Engineer: The target is an antibiotic biosynthesis monooxygenase from Actinomycetes: MFTVIVTLDVIPDRIDEFLDGLHRNARATLADEPGCLRFDVHRVADAPGRFMLYELYASERAFYDEHRAAPHYAAWRAVADRCVVPGSHVNTFATPAFPEDIPENAPRTDGNA

The starting binder is a nanobody, numbered sequentially along its chain: EVQLVESGGGLVQPGRSLTLSCAASGFTFKLYVMGWYRQAPGKQRELVAAIDFKETLDADSVKGRFTISRDNAKNSIYLQMNSLRPEDTALYYCALIKNNLWSPKHLRPAYWGQGTQVTVSS

In silico complex, binder last:
């Protein structure tokens, strides 16, 4: 498993455009990329223009070969170029310390009832 | 322990070509955007070219003359510099870039090599 933590700042008068484009990218990533296990968008507390993304992929290949090549990623790139404060976008790469505790992007099993 | 080692600089005549190399170690090379930057005397360091897994970005001043490439098996990037001009004289740096928003204003270099000097003169 492969984690990407994204932090960025958004130009204040472009937040609505940013969120619309990011929401479309997040939905398309989860729907169309089997290797994307999580794509969570967060507003940073007490920082209205600052966002944090938690992305989880099945592998490094799922991120750099598949996610970066997807058509919806290219559309997202164009939105980010217009809306993100220059120099504020940072990727932090990681792996889960407890991968056994992370649900896979698979249908839930309803054995509990 | 990130290490970036440039080589291939030298003195060349205008109109000639030169190939720069950068050998990288201490990180997972294929994950990161890599770039060439240059600094001429009395100027700020500026982007020359950047490359991710398949895409390149060239500065306007070198478009059509310089080509960045990468070899993930050798953990290396290259800069092929054709039709060199005296204004290309600079210290050329290899850079590890921590993001992938694809424009010069958004790219964020985090680590630098020591640089290799390119001098273009008669």
């Amino acid at each position: 498993m492969f984690t990407v933590i994204v932090t960025l700042d958004v130009i204040p008068d472009r937040i609505d455009e940013f969120l619309d484009g990011l929401h479309r990218n997040a939905r398309a990533t989860l729907a169309d990329e089997p290797g994307c296990l999580r794509f969570d968008v967060h507003r940073v507390a007490d920082a209205p223009g600052r966002f944090m993304l938690y992305e989880l992929y099945a592998s490094e290949r799922a991120f750099y070969d598949e996610h970066r090549a997807a058509p919806h990623y290219a559309a997202w790139r164009a939105v980010a170029d217009r809306c993100v404060v220059p120099g504020s976008h940072v990727n932090t790469f990681a792996t889960p310390a407890f991968p056994e505790d992370i649900p896979e992007n698979a249908p839930r099993t309803d054995g509990n009832a | 322990e990130v290490q970036l080692v440039e080589s291939g600089g030298g003195l060349v005549q205008p109109g000639r070509s030169l190939t720069l190399s950068c050998a990288a170690s201490g990180f997972t090379f294929k994950l990161y955007v890599m770039g060439w930057y240059r600094q001429a005397p009395g100027k700020q360091r500026e982007l020359v070219a950047a490359i991710d897994f398949k895409e390149t970005l060239d500065a306007d001043s070198v478009k059509g003359r310089f080509t960045i490439s990468r070899d993930n098996a050798k953990n290396s990037i290259y800069l092929q510099m054709n039709s060199l001009r005296p204004e290309d004289t600079a210290l050329y740096y290899c850079a590890l870039i921590k993001n992938n928003l694809w424009s010069p204003k958004h790219l964020r270099p985090a680590y630098w090599g020591q640089g290799t000097q390119v001098t273009v003169s008669s």

Where do they meet?

Analyst: The target site spans helical residues, including Glu60, Tyr64, Asp65, Arg77 and Asp81, a loop around Pro86 and His89, and strand residues including Phe2, Asn91 and Phe93. The binder's CDR1 and CDR2 loops sit around the Glu60 and Tyr64 end, while CDR3 covers the Asp81 region and the target loop. All structures and binding effects here are computed predictions, not measurements.

Engineer: How does the binder fare with p.Lys105Glu/p.Arg108Glu in CDR3?

Analyst: It is predicted to bind far more weakly than the start. Binder Lys105 originally rests against target Pro86 and shares a backbone hydrogen bond with Gly87, while binder Arg108 lies against target Val90. The variant has no reliable placement. Reversing both charges may disturb this stretch, but neither mutation can be blamed alone.

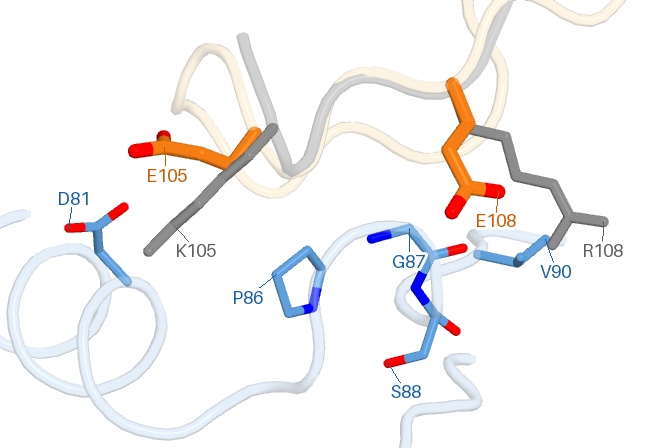
Binder p.Lys105Glu/p.Arg108Glu is laid onto the earlier pose, with old side chains gray, new ones orange, and target residues including Asp81, Pro86 and Val90 blue. The close-ups each come from a single predicted structure, whose polar contacts are dashed; a bond that most other predictions lack is treated as absent in the text.

Engineer: What about p.Phe53Tyr in CDR2?

Analyst: Predicted affinity increases greatly, making this the best design so far. Binder Phe53 lies against target Tyr64. Tyrosine keeps that contact and also reaches target Asp65, plausibly because a hydroxyl-bearing ring suits neighbouring aromatic and acidic residues. Elsewhere, binder Leu31 and Arg108 gain contact with target Tyr64 and Gly87, respectively.

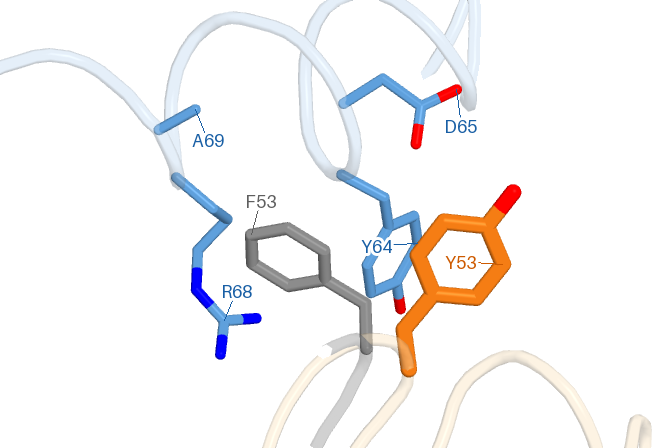
Binder p.Phe53Tyr is shown with target Tyr64, Asp65 and Arg68.

Engineer: With Tyr53 carried forward, what does p.Tyr32Asn/p.Leu101Phe do?

Analyst: That design is far inferior by the score. In CDR1, binder Tyr32 touches target Phe93, whereas the smaller asparagine finds no lasting partner. In CDR3, Phe101 keeps leucine's contacts with target Ala80 and His89 but loses Val84. Hydrogen bonds to target Tyr64, His89 and Asn91 also disappear. Either mutation could be loosening the fit.

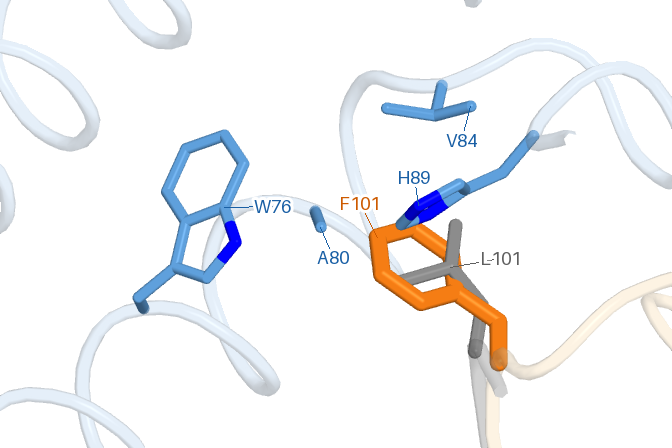
Binder p.Leu101Phe is shown with target Ala80, Val84 and His89.

Engineer: And p.Asn99Glu/p.Asn100Arg in CDR3?

Analyst: The pair is expected to hurt badly. Binder Asn99 hydrogen-bonds to the backbone of target His89, while binder Asn100 bonds to target Tyr73 and Asn91 and touches Arg68. Longer, charged side chains may not fit where these compact amides sit, although the variant's position is too uncertain to tell.

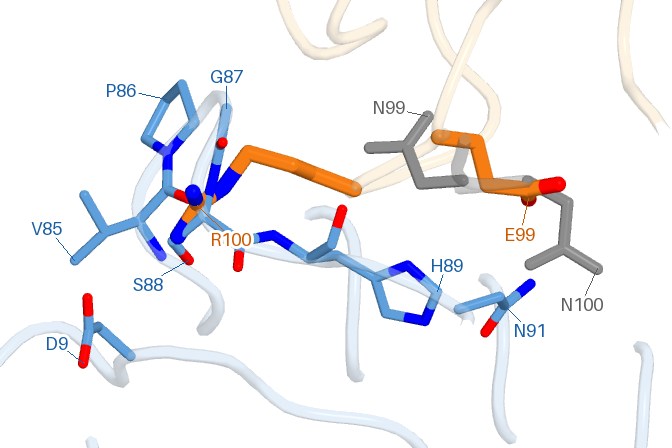
Binder p.Asn99Glu/p.Asn100Arg is laid onto the earlier pose beside target Gly87, His89 and Asn91.

Engineer: How does p.Asp58Tyr in CDR2 compare?

Analyst: Predicted affinity is essentially unchanged, and the mutation is not kept. Neither side chain makes a persistent contact with the target, so the added ring probably has nothing to engage.

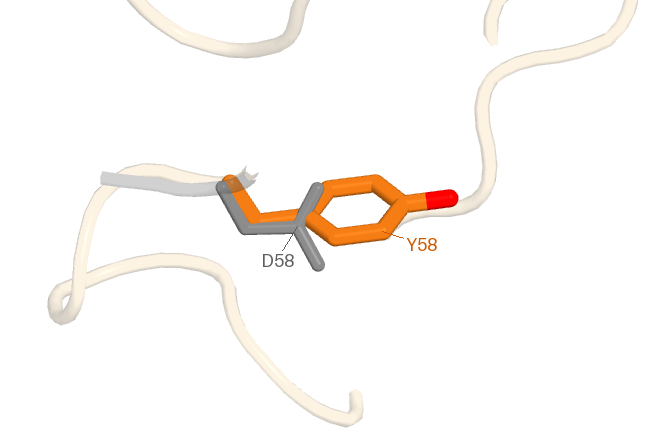
Binder p.Asp58Tyr is shown with no target residue near enough to draw.

Engineer: What happens with p.Asp52Gly/p.Tyr53Leu in the same loop?

Analyst: Predicted affinity decreases sharply. In the best design so far, binder Asp52 forms a salt bridge with target Arg68, and binder Tyr53 lies against target Tyr64 and Asp65. The mutations remove both the charge and the ring, and no dependable binding arrangement emerges. Either loss could matter.

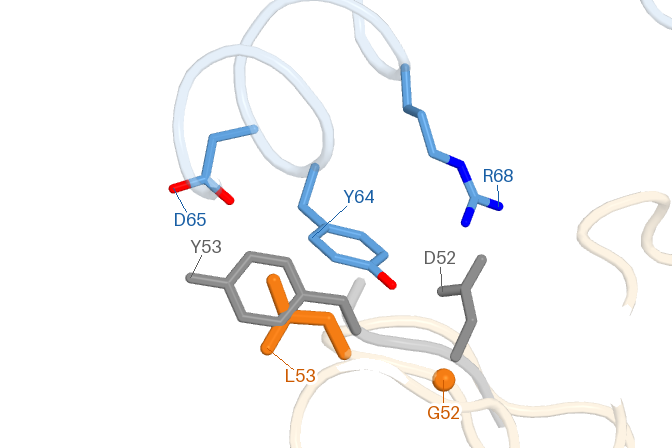
Binder p.Asp52Gly/p.Tyr53Leu is shown with target Tyr64, Asp65 and Arg68.

Engineer: What does p.Leu101Tyr do on its own?

Analyst: This design is predicted to bind much more weakly. Binder Leu101 nestles among target Ala80, Val84 and His89, whereas the tyrosine variant cannot be placed with confidence. That largely nonpolar patch may suit a branched aliphatic side chain better than a bulky ring, which would also fit the earlier design containing Phe101.

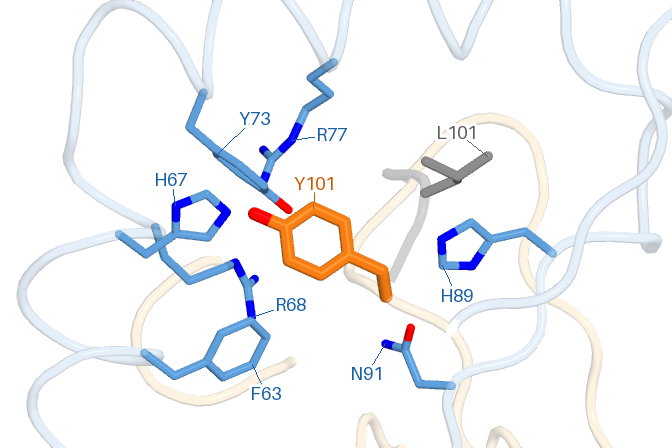
Binder p.Leu101Tyr is laid onto the earlier pose near target Tyr73, Arg77, His89 and Asn91.

Engineer: And p.Leu31Gly/p.Asn99Leu, across CDR1 and CDR3?

Analyst: It is inferior by the score. Binder Leu31 sits among target Phe2, Tyr64 and Phe93. Glycine has no side chain to fill that aromatic patch, and its backbone bonds to target Arg68 instead of Tyr64. Binder Leu99 loses asparagine's hydrogen bond to target His89 and only grazes Tyr64, Asn91 and Phe93. The whole binder also sits differently, so the cause is hard to assign.

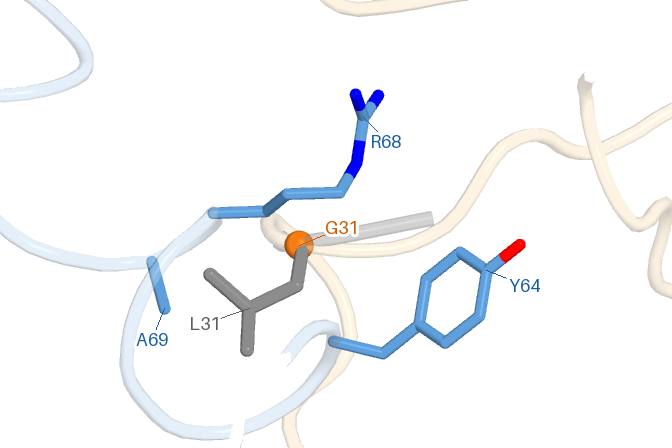
Binder p.Leu31Gly is shown near target Tyr64 and Arg68, with the old binder laid onto the new pose.

Engineer: What about p.Lys30Arg/p.Trp102Phe, in those same loops?

Analyst: It is predicted to bind much more tightly and becomes the best design so far. Binder Arg30 preserves lysine's salt bridge with target Glu60. Where binder Trp102 leans on target Arg77, Phe102 hydrogen-bonds to it through its own backbone. The backbone pairing with target Asn91 shifts from binder Lys98 to Asn99, which also settles against target Asn91 and Phe93. Meanwhile, binder Tyr32 leaves target Phe93, and binder Leu31 loses its hydrogen bond to target Tyr64. The smaller ring may let CDR3 reseat, but neither mutation is assessed alone.

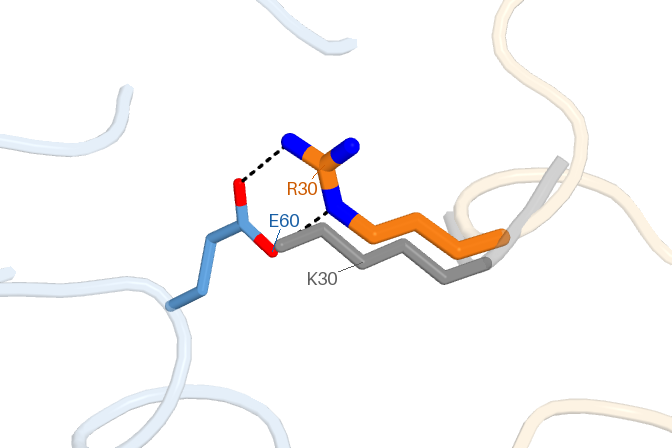
Binder p.Lys30Arg is shown with target Glu60.

Engineer: Carrying Arg30, Tyr53 and Phe102 forward in the binder, what does p.Asp58Tyr/p.Asn100Ser do?

Analyst: Predicted affinity decreases. Binder Asn100 now hydrogen-bonds to the target backbone at Gly87 and His89, while the shorter serine merely brushes His89. Binder Arg108 also loses its bond to target Pro86. Since binder position 58 still has no stable contact, and its mutation is neutral in the earlier design, serine is the likelier cause.

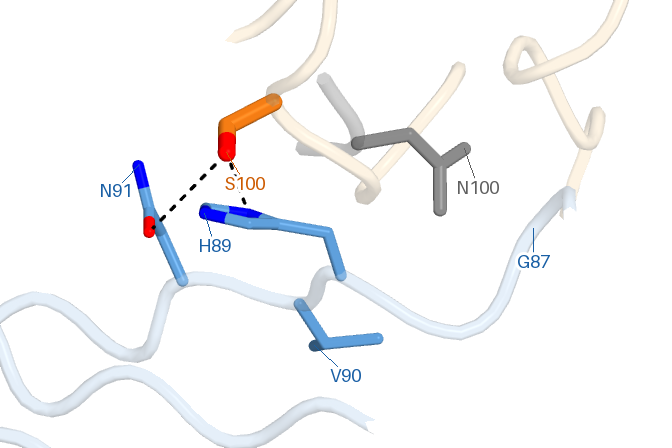
Binder p.Asn100Ser is shown with target Gly87, His89 and Asn91.

Engineer: How does p.Tyr53Trp fare?

Analyst: By the score, it is far inferior. Tryptophan retains tyrosine's contact with target Tyr64 and a hydrogen bond to Asp65, but no longer fits snugly against Asp65. Binder Lys54 gains a salt bridge to that residue, and binder Leu101 trades target Asp81 for Val84. The larger ring may fit less well, though these modest changes do not explain so large a drop.

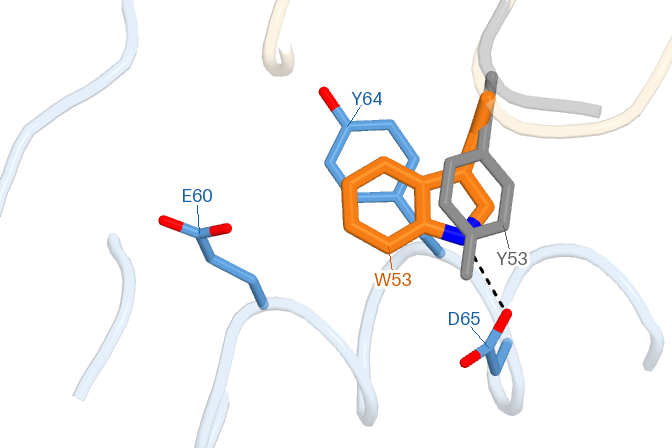
Binder p.Tyr53Trp is shown with target Glu60, Tyr64 and Asp65.

Engineer: And p.His106Gly in CDR3?

Analyst: That is expected to hurt greatly. Binder His106 hydrogen-bonds to both the side chain and backbone of target Asp81 and rests against Val84 and Pro86. Glycine only skims target Gly87. Binder Leu101, Ser103 and Lys105 also lose interactions with target Asp81, suggesting that histidine helps hold this stretch in place.

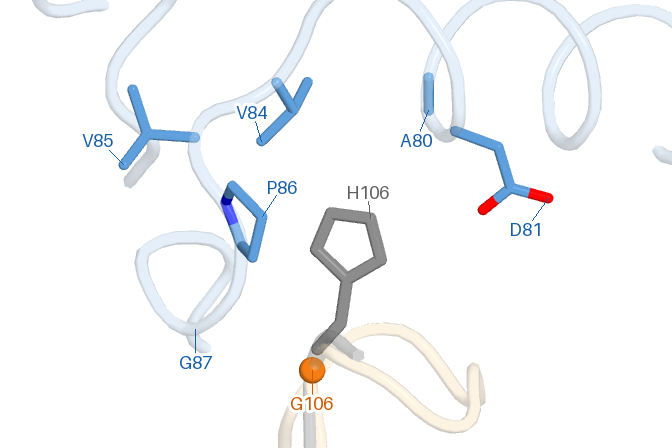
Binder p.His106Gly is shown with target Asp81, Val84, Pro86 and Gly87.

Engineer: What is the effect of p.Lys105Leu/p.His106Leu?

Analyst: There is a large decrease in predicted affinity. In the best design so far, binder Lys105 makes a salt bridge with target Asp81 and bonds to its backbone. Leu105 has only glancing contact with target Asp81 and Pro86. Binder Leu106 meets target Ala80 and Val84 but cannot supply histidine's hydrogen bonds, and binder Asn99 loses target Asn91 and Phe93. Nonpolar contact appears to be a poor substitute for this polar network.

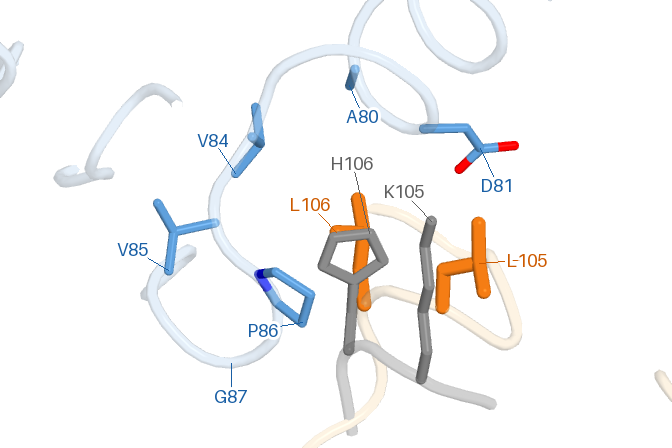
Binder p.Lys105Leu/p.His106Leu is shown with target Ala80, Asp81, Val84 and Pro86.

Engineer: What about p.His106Tyr?

Analyst: The design is predicted to bind far more weakly. Tyrosine still touches target Pro86 and bonds to the backbone of Asp81, but loses the bond to its side chain and the contact with Val84. Binder Asn99 again parts from target Asn91 and Phe93. Histidine's size and nitrogen placement probably matter more than simply having a ring.

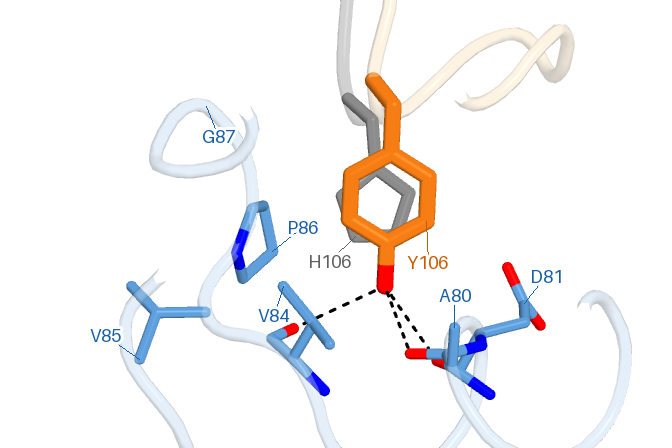
Binder p.His106Tyr is shown with target Asp81, Val84 and Pro86.

Engineer: How does p.Ser103Thr/p.Arg108Gly compare, also in CDR3?

Analyst: It is markedly inferior by the score. Binder Thr103 keeps serine's hydrogen bond to target Asp81 and adds close contact with Arg77 and Asp81. Binder Gly108 gives up arginine's bond to the target backbone at Pro86 and its contact with Gly87. Binder Asn99 and Asn100 lose their bonds to the target backbone too. Removing arginine is a plausible cause, but threonine's extra methyl group could contribute.

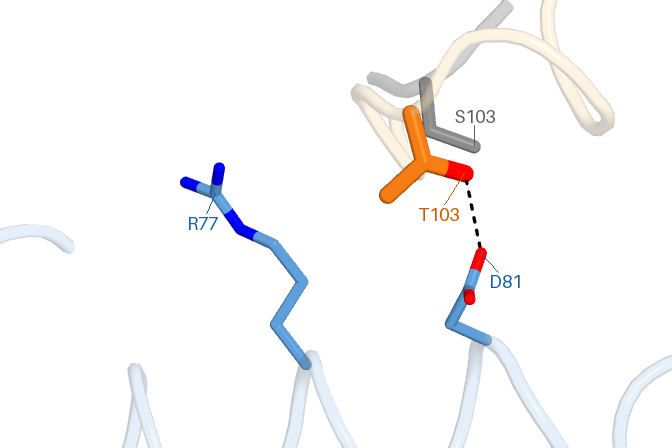
Binder p.Ser103Thr is shown with target Arg77 and Asp81.

Engineer: And p.Tyr53Asp/p.Lys105Ala?

Analyst: Predicted affinity decreases steeply. Binder Asp53 still touches target Tyr64, but puts a negative charge beside Asp65, where tyrosine offers a hydrogen bond. Binder Ala105 loses lysine's salt bridge to target Asp81 and only grazes Pro86 and Gly87, while binder His106 loses its bond to the Asp81 backbone. Repulsion and lost bonds together may outweigh a new salt bridge between binder Lys54 and target Asp65.

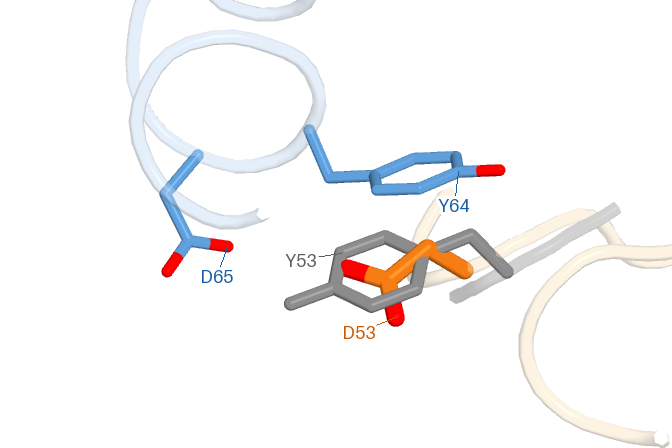
Binder p.Tyr53Asp is shown with target Tyr64 and Asp65.

Engineer: Which design is best overall?

Analyst: The one carrying p.Lys30Arg/p.Phe53Tyr/p.Trp102Phe, which has a confidently modelled interface and is predicted to bind much more tightly than the start: EVQLVESGGGLVQPGRSLTLSCAASGFTFRLYVMGWYRQAPGKQRELVAAIDYKETLDADSVKGRFTISRDNAKNSIYLQMNSLRPEDTALYYCALIKNNLFSPKHLRPAYWGQGTQVTVSS

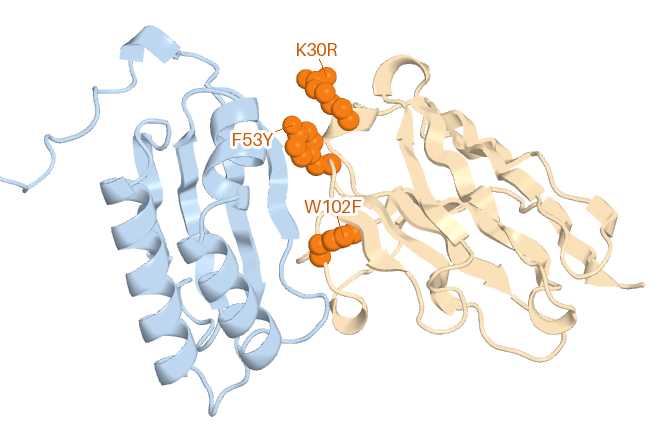
The whole final complex shows the target in pale blue and the binder in pale orange, with the side chains of p.Lys30Arg/p.Phe53Tyr/p.Trp102Phe as orange spheres.

Engineer: What does this target want from a binder?

Analyst: The predictions favor tyrosine at binder position 53 against target Tyr64 and Asp65, leucine at 101 against target Ala80 and His89, and histidine at 106 bonding to target Asp81. Single mutations support each of these choices.

Evidence for the rest comes from paired mutations and modelled contacts. These favor binder Arg30 together with Phe102, Leu31 in the target's aromatic patch, and acidic residues at binder positions 52 and 55 facing target Arg68 and Arg77. In CDR3, they favor Asn99, Asn100 and Arg108 bonding to the target backbone, with Ser103 and a positive Lys105 around target Asp81.

The predictions disfavor tryptophan at binder position 53, a negative charge beside target Asp65, aromatic rings at binder position 101, and stripping or reversing CDR3's polar and charged groups. Side chains matched to their partners in size, charge and hydrogen bonding appear to serve this site better than added bulk.